Substitutions in a minibinder against an SRPBCC domain-containing protein

The target is an SRPBCC domain-containing protein from Alphaproteobacteria. Its binding site combines strand and loop residues with one side of a helix, and is contacted by two helices of a 68-residue minibinder.

Target sequence: MDTRIEKRVGIQATPDRLWDVLIDFPGWSRWNRYETEVEGQLAFGAPIRMTETWPGMASRPVDGRINEWQPLAQLVWVEKRGWLFSTVRYFEIEELDKESCILATGMMFQGLRAELFMDKHRRVIRDALGDICDRLKVVAEQG

Starting binder sequence: VEIRDPAARRQLREFLANWRDFYERELRRLGGDRRGSRELLETYLRELGKFLEHFVANYQAEQARAAQ

Co-folded model of the target and the binder:
């Protein structure tokens, strides 16, 4: 069973521009209304923290760790959320040519509770990820 | 060098180029600051090393899975 929720968007901007927007954590408020007050360092194993608010769900603190990152291409963190439940959150950039790329962003849920959580929340989170993609596209394309 | 798959080698070369371009860009932003440049290099080498460890581990896992 696929425990991943993902949205993709084509962006008419360089991977360099999109990456700079992505790693500007204080600037996320310009395009991300669901993951706010983002603080972290871009280093393997380093903490990344934020307030997470998906529509219809209570706000909660996220205490994650950078699990993978590649300049111009990938940002991933993992959060352990208690008994046998964890979240992988990611942004990935695929270059199409010099002036365009594809952004993919999503969440994967792991552990015994993953299927139940997904059954309950998949649509809301997927729609929010779509909104994130659309707004990030606008900010990245404004140069 | 244990990576024999041509596609994986091409992907690794592209990733390494991204790491180099990022480092060079950040180095230019420092404008010749010696202490900052040393700290950047140390951080860069450490993070690149971790990236390579993850890339090789993922590649080896793919090879083991394909052998089943």

Binder helix 1 lies across target residues Trp69 to Leu72 and reaches the target's acidic Asp16 and Asp20. Helix 2 meets the target loop bearing Ala43 and Phe44, and the target strand from Glu68 to Gln70. Nothing was measured in a laboratory: all structures and effects are computed predictions. Each mutant is made from and compared with the baseline, the best design up to that point.

1. D21R gives a predicted gain over the starting design. Asp21, on binder helix 1, has no stable contact with the target, whereas Arg21 forms a salt bridge with target Asp16. A long, positive side chain probably suits this acidic patch better than a short, negative one. The mutant becomes the baseline.

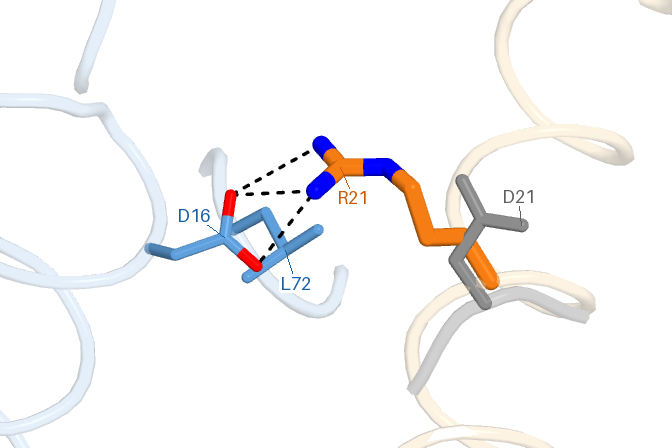
D21R beside target Asp16 and Leu72, with the old side chain in gray, the new one in orange and target residues in blue. Only one of the repeated predictions is pictured each time, with dashes for its possible hydrogen bonds; a bond that most other predictions lack is treated as absent in the text.

2. F51S is less likely to bind, by the model. Phe51, on binder helix 2, rests against target Phe44 and Gln70, but serine reaches only Phe44. Binder Phe22 also loses contact with the target's Trp19. The small polar group probably leaves bare a surface that the ring covers, and Phe51 is retained.

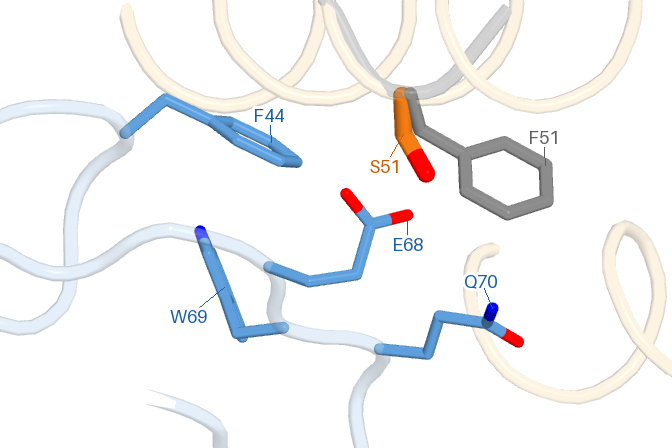
F51S with target Phe44, Glu68, Trp69 and Gln70.

3. F51V is strongly disfavored by the calculation and is dropped. The model cannot place this mutant on the target reliably, so its contacts are unknown. Valine is hydrophobic, but may be too short to span target Phe44 and Gln70 as phenylalanine does.

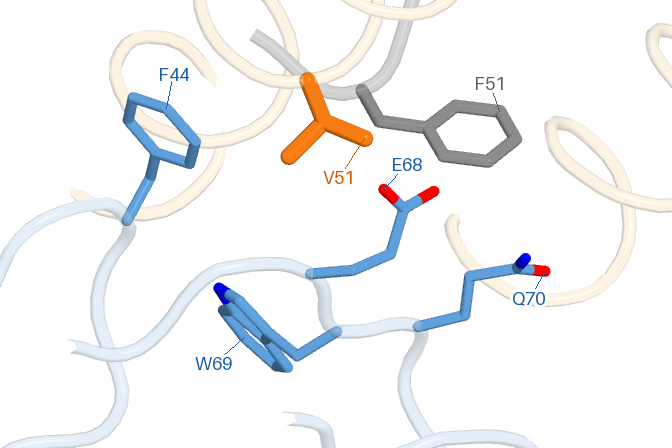
F51V near target Phe44, Trp69 and Gln70.

4. E47N brings a large predicted loss. Glu47, on binder helix 2, lies against target Ala43 and Trp69 and hydrogen-bonds to both Trp69 and the backbone of target Phe44. With asparagine, no dependable bound arrangement emerges. The shorter, neutral amide plausibly cannot reproduce these bonds, and the baseline keeps Glu47.

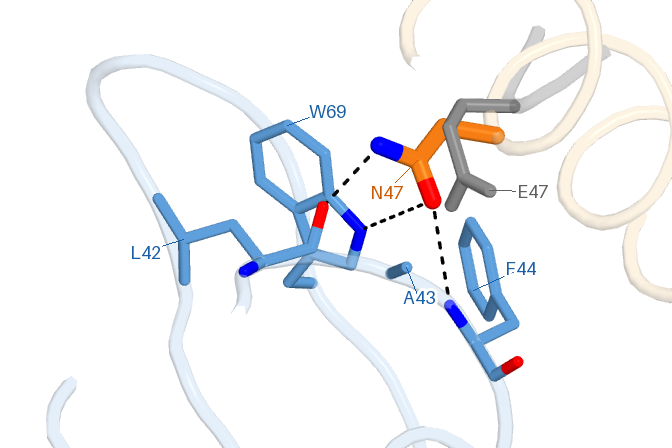
E47N with target Leu42, Ala43, Phe44 and Trp69.

5. With F15M and F22W together, both on helix 1, the binder is predicted to bind much more tightly. Met15 touches target Gln70, as Phe15 does. In the baseline, Phe22 contacts the target's Trp19, Pro71 and Leu72, while Trp22 contacts its Trp69, Pro71 and Leu72. The binder's own Trp19 also gains contact with target Phe44. The larger indole at position 22 may fill this hydrophobic patch better, but the effects of the two substitutions cannot be separated. Both enter the baseline.

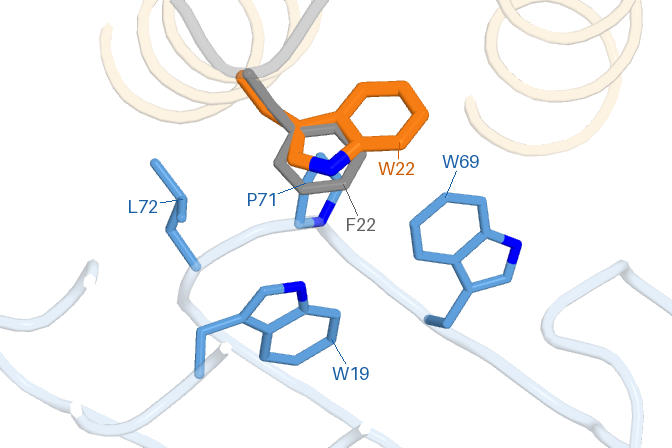
F22W among target Trp19, Trp69, Pro71 and Leu72.

6. The combination of W19I and F51M is far less likely to bind, by the model. On binder helix 1, Trp19 spans target Phe44, Trp69, Gln70 and Pro71, of which Ile19 keeps only Pro71. Met51 preserves the contacts of Phe51 and extends to target Trp69 and Pro71. A flexible methionine may be a poor replacement for the lost aromatic surface, although either substitution could be responsible. Neither is kept.

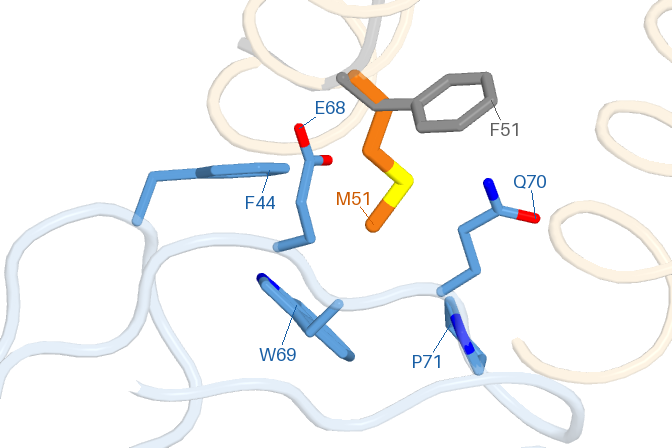
F51M with target Phe44, Trp69, Gln70 and Pro71.

7. F51T is predicted to bind more weakly and is set aside. Threonine gives up the ring's contacts with target Phe44 and Gln70 and only grazes target Trp69. Packing is also lost between binder Trp19 and target Phe44, and between binder His54 and target Glu68, suggesting that the ring helps to seat its neighbors.

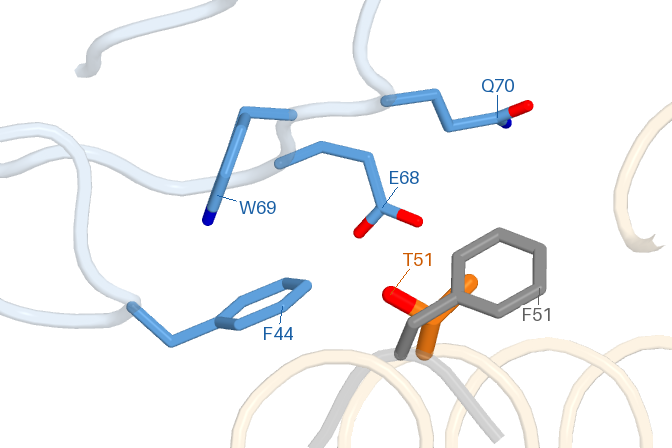
F51T beside target Phe44, Glu68, Trp69 and Gln70.

8. The calculation heavily disfavors E47M, leaving the baseline unchanged. No reliable complex is obtained for this mutant. Methionine has roughly the reach of glutamate but no carboxylate to accept hydrogen bonds from target Trp69 and the Phe44 backbone, so length alone appears insufficient.

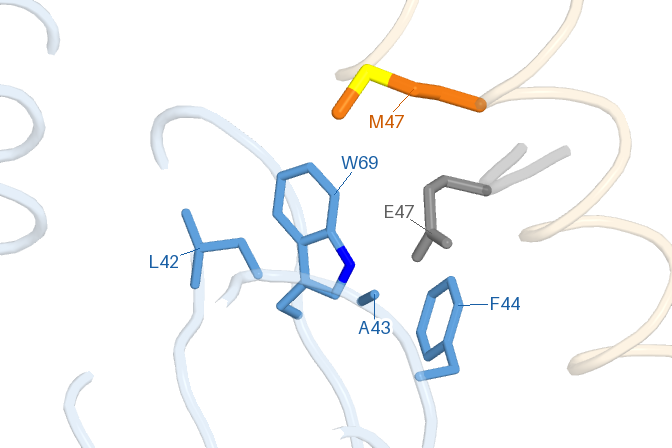
E47M near target Ala43, Phe44 and Trp69.

9. M15A is more likely to bind, by the model. Alanine still touches target Gln70, and binder Asn18 gains a hydrogen bond to that residue, although binder Trp19 loses contact with target Phe44. The smaller side chain may give Gln70 room to pair with Asn18. Ala15 is carried forward.

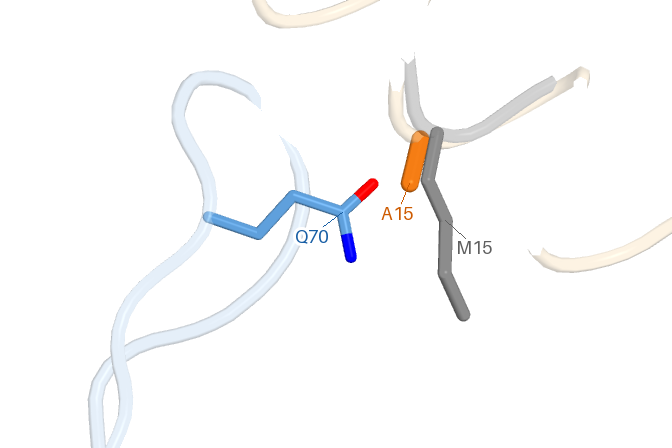
M15A next to target Gln70.

10. E14H and F51Y together leave predicted binding about the same. Position 14, on binder helix 1, only brushes target Gln70 with either side chain. Tyr51 keeps the ring's packing against target Phe44 and Gln70 and adds a hydrogen bond to Gln70. Tyrosine thus seems tolerated, at least in this pairing, but the pair offers no net benefit and is not adopted.

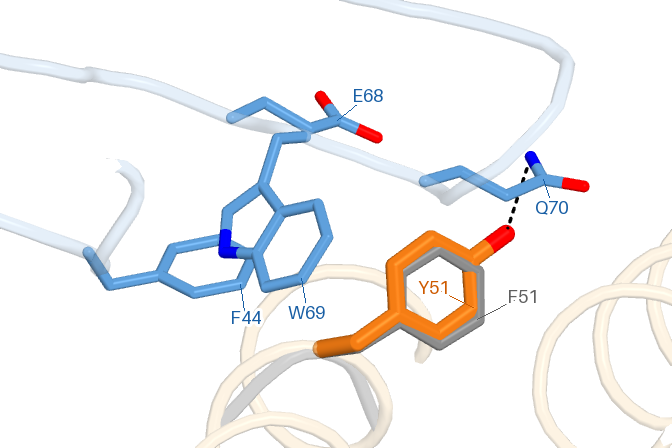
F51Y with target Phe44, Glu68, Trp69 and Gln70.

11. K50R is essentially neutral in the calculation. At this position on binder helix 2, lysine and arginine both lie against target Phe44, probably because each offers the ring a similar aliphatic stretch. Lys50 stays.

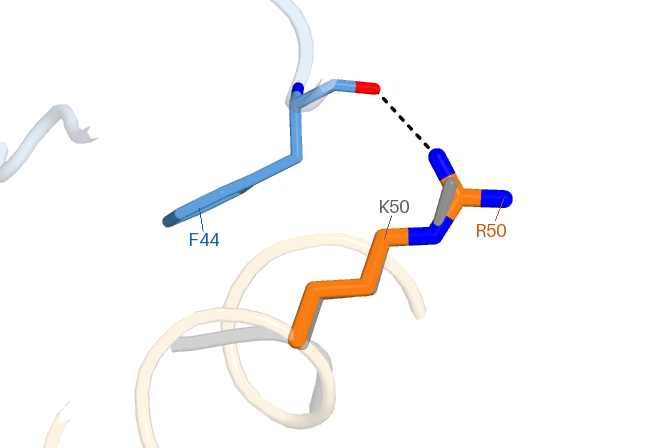
K50R next to target Phe44.

12. E14A produces no appreciable predicted change and is not carried forward. Alanine, like glutamate, makes only marginal contact with target Gln70, while binder Arg25 adds packing against target Asp16. Position 14 appears too peripheral to matter much.

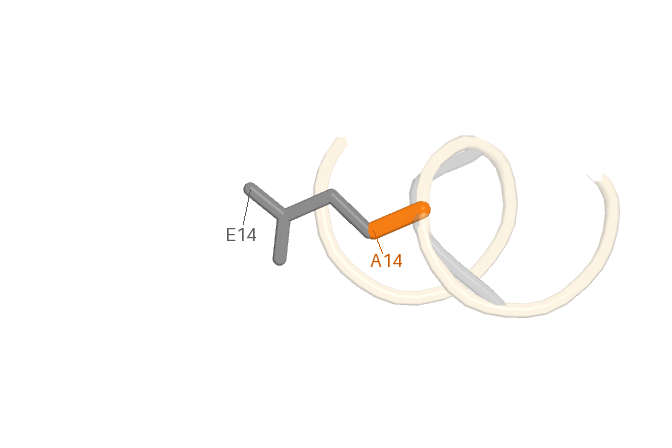
E14A, with no target residue near enough to be drawn.

13. The mutant carrying E47F and K50M is predicted to bind far more weakly. Phe47 still contacts target Trp69 but loses target Ala43 and the glutamate's hydrogen bonds, and Met50 scarcely reaches target Phe44. Binder Trp19 and Trp22 lose contact with target Gln70 and Trp69, respectively. New interactions do not compensate: binder Arg21 forms a salt bridge with target Glu95, binder Arg25 packs against target Asp16, and binder Asn58 hydrogen-bonds to target Glu68. The other position 47 mutants point to removal of the glutamate as a likely cause, though K50M may contribute. Both substitutions are dropped.

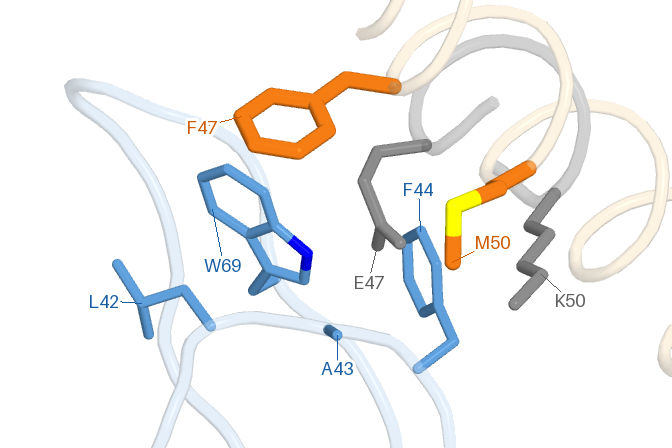
E47F and K50M with target Leu42, Ala43, Phe44 and Trp69.

14. A15Y results in a predicted loss. Tyrosine contacts target Gln70 as alanine does, but the hydrogen bond from binder Asn18 moves from Gln70 to the backbone of target Pro71. Binder Arg21 and His54 stop packing against target Leu72 and Glu68, respectively, while binder Arg25 gains packing against target Asp16. The bulky ring seems to disturb the surrounding fit, and Ala15 remains.

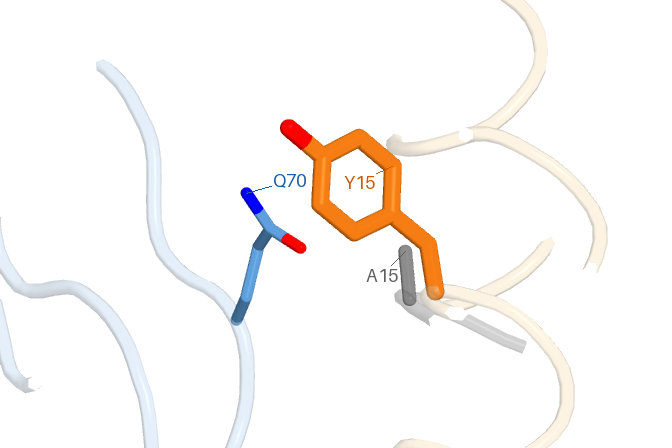
A15Y next to target Gln70.

15. W19F is disfavored by the calculation. Phenylalanine keeps the tryptophan's contacts with target Gln70 and Pro71 but not Trp69, and binder Phe51 loses contact with Gln70. An aromatic ring alone appears insufficient where the broader indole spans the patch. The baseline keeps its Trp19.

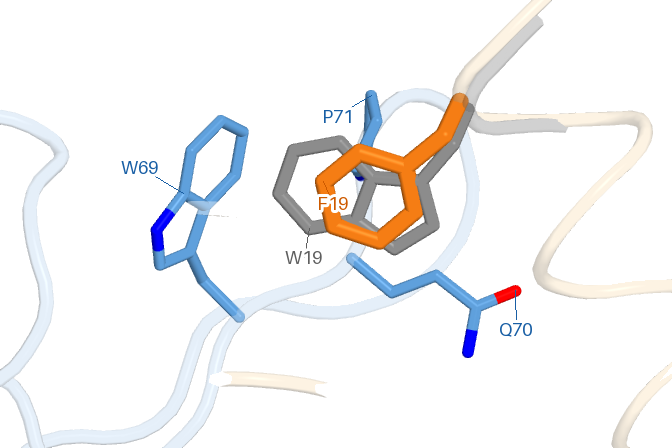
W19F with target Trp69, Gln70 and Pro71.

16. H54K is about as likely to bind as the baseline, by the model. His54, on binder helix 2, packs against target Phe44 and Glu68 and hydrogen-bonds to Glu68. Lys54 instead hydrogen-bonds to the side chain and backbone of target Asn67. The two sets of interactions may be of similar worth, and His54 is retained.

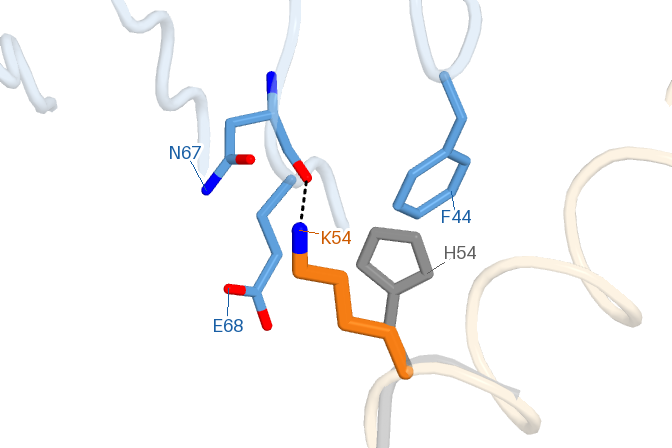
H54K with target Phe44, Asn67 and Glu68.

The best design overall is mutant 9, which differs from the starting binder by F15A, D21R and F22W. It is predicted to bind much more tightly than the start, and its interface is modelled with confidence.

Final binder sequence: VEIRDPAARRQLREALANWRRWYERELRRLGGDRRGSRELLETYLRELGKFLEHFVANYQAEQARAAQ

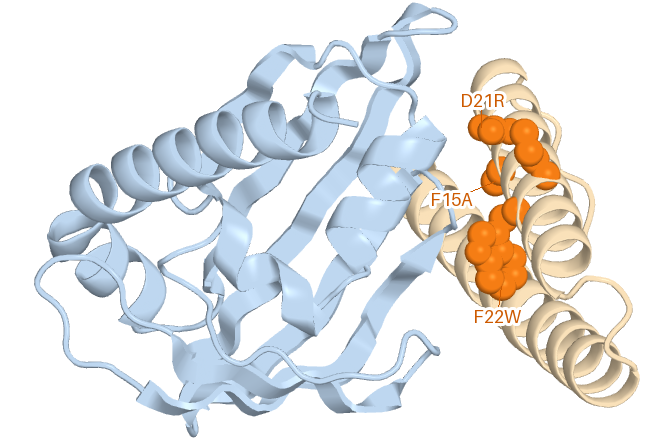
The final complex, with the target in pale blue, the binder in pale orange and the side chains changed by F15A, D21R and F22W as orange spheres.

Against this target, the predictions favor an aromatic core with a specific polar anchor. Tryptophans at binder positions 19 and 22 cover the target stretch from Trp69 to Leu72, and phenylalanine at 51, or possibly tyrosine, links target Phe44 and Gln70. Glutamate at binder position 47 supplies the anchor through hydrogen bonds to target Trp69 and the Phe44 backbone. Binder arginines at 21, 25 and 29 complement the acidic patch of target Asp16 and Asp20, although only position 21 was varied.

The calculation also prefers a small side chain at binder position 15, beside target Gln70, and tolerates alanine at 14, arginine at 50 and lysine at 54. By the model, the changes to avoid in the binder are replacing Glu47, shrinking Trp19, placing a short side chain at 51 and adding bulk at 15.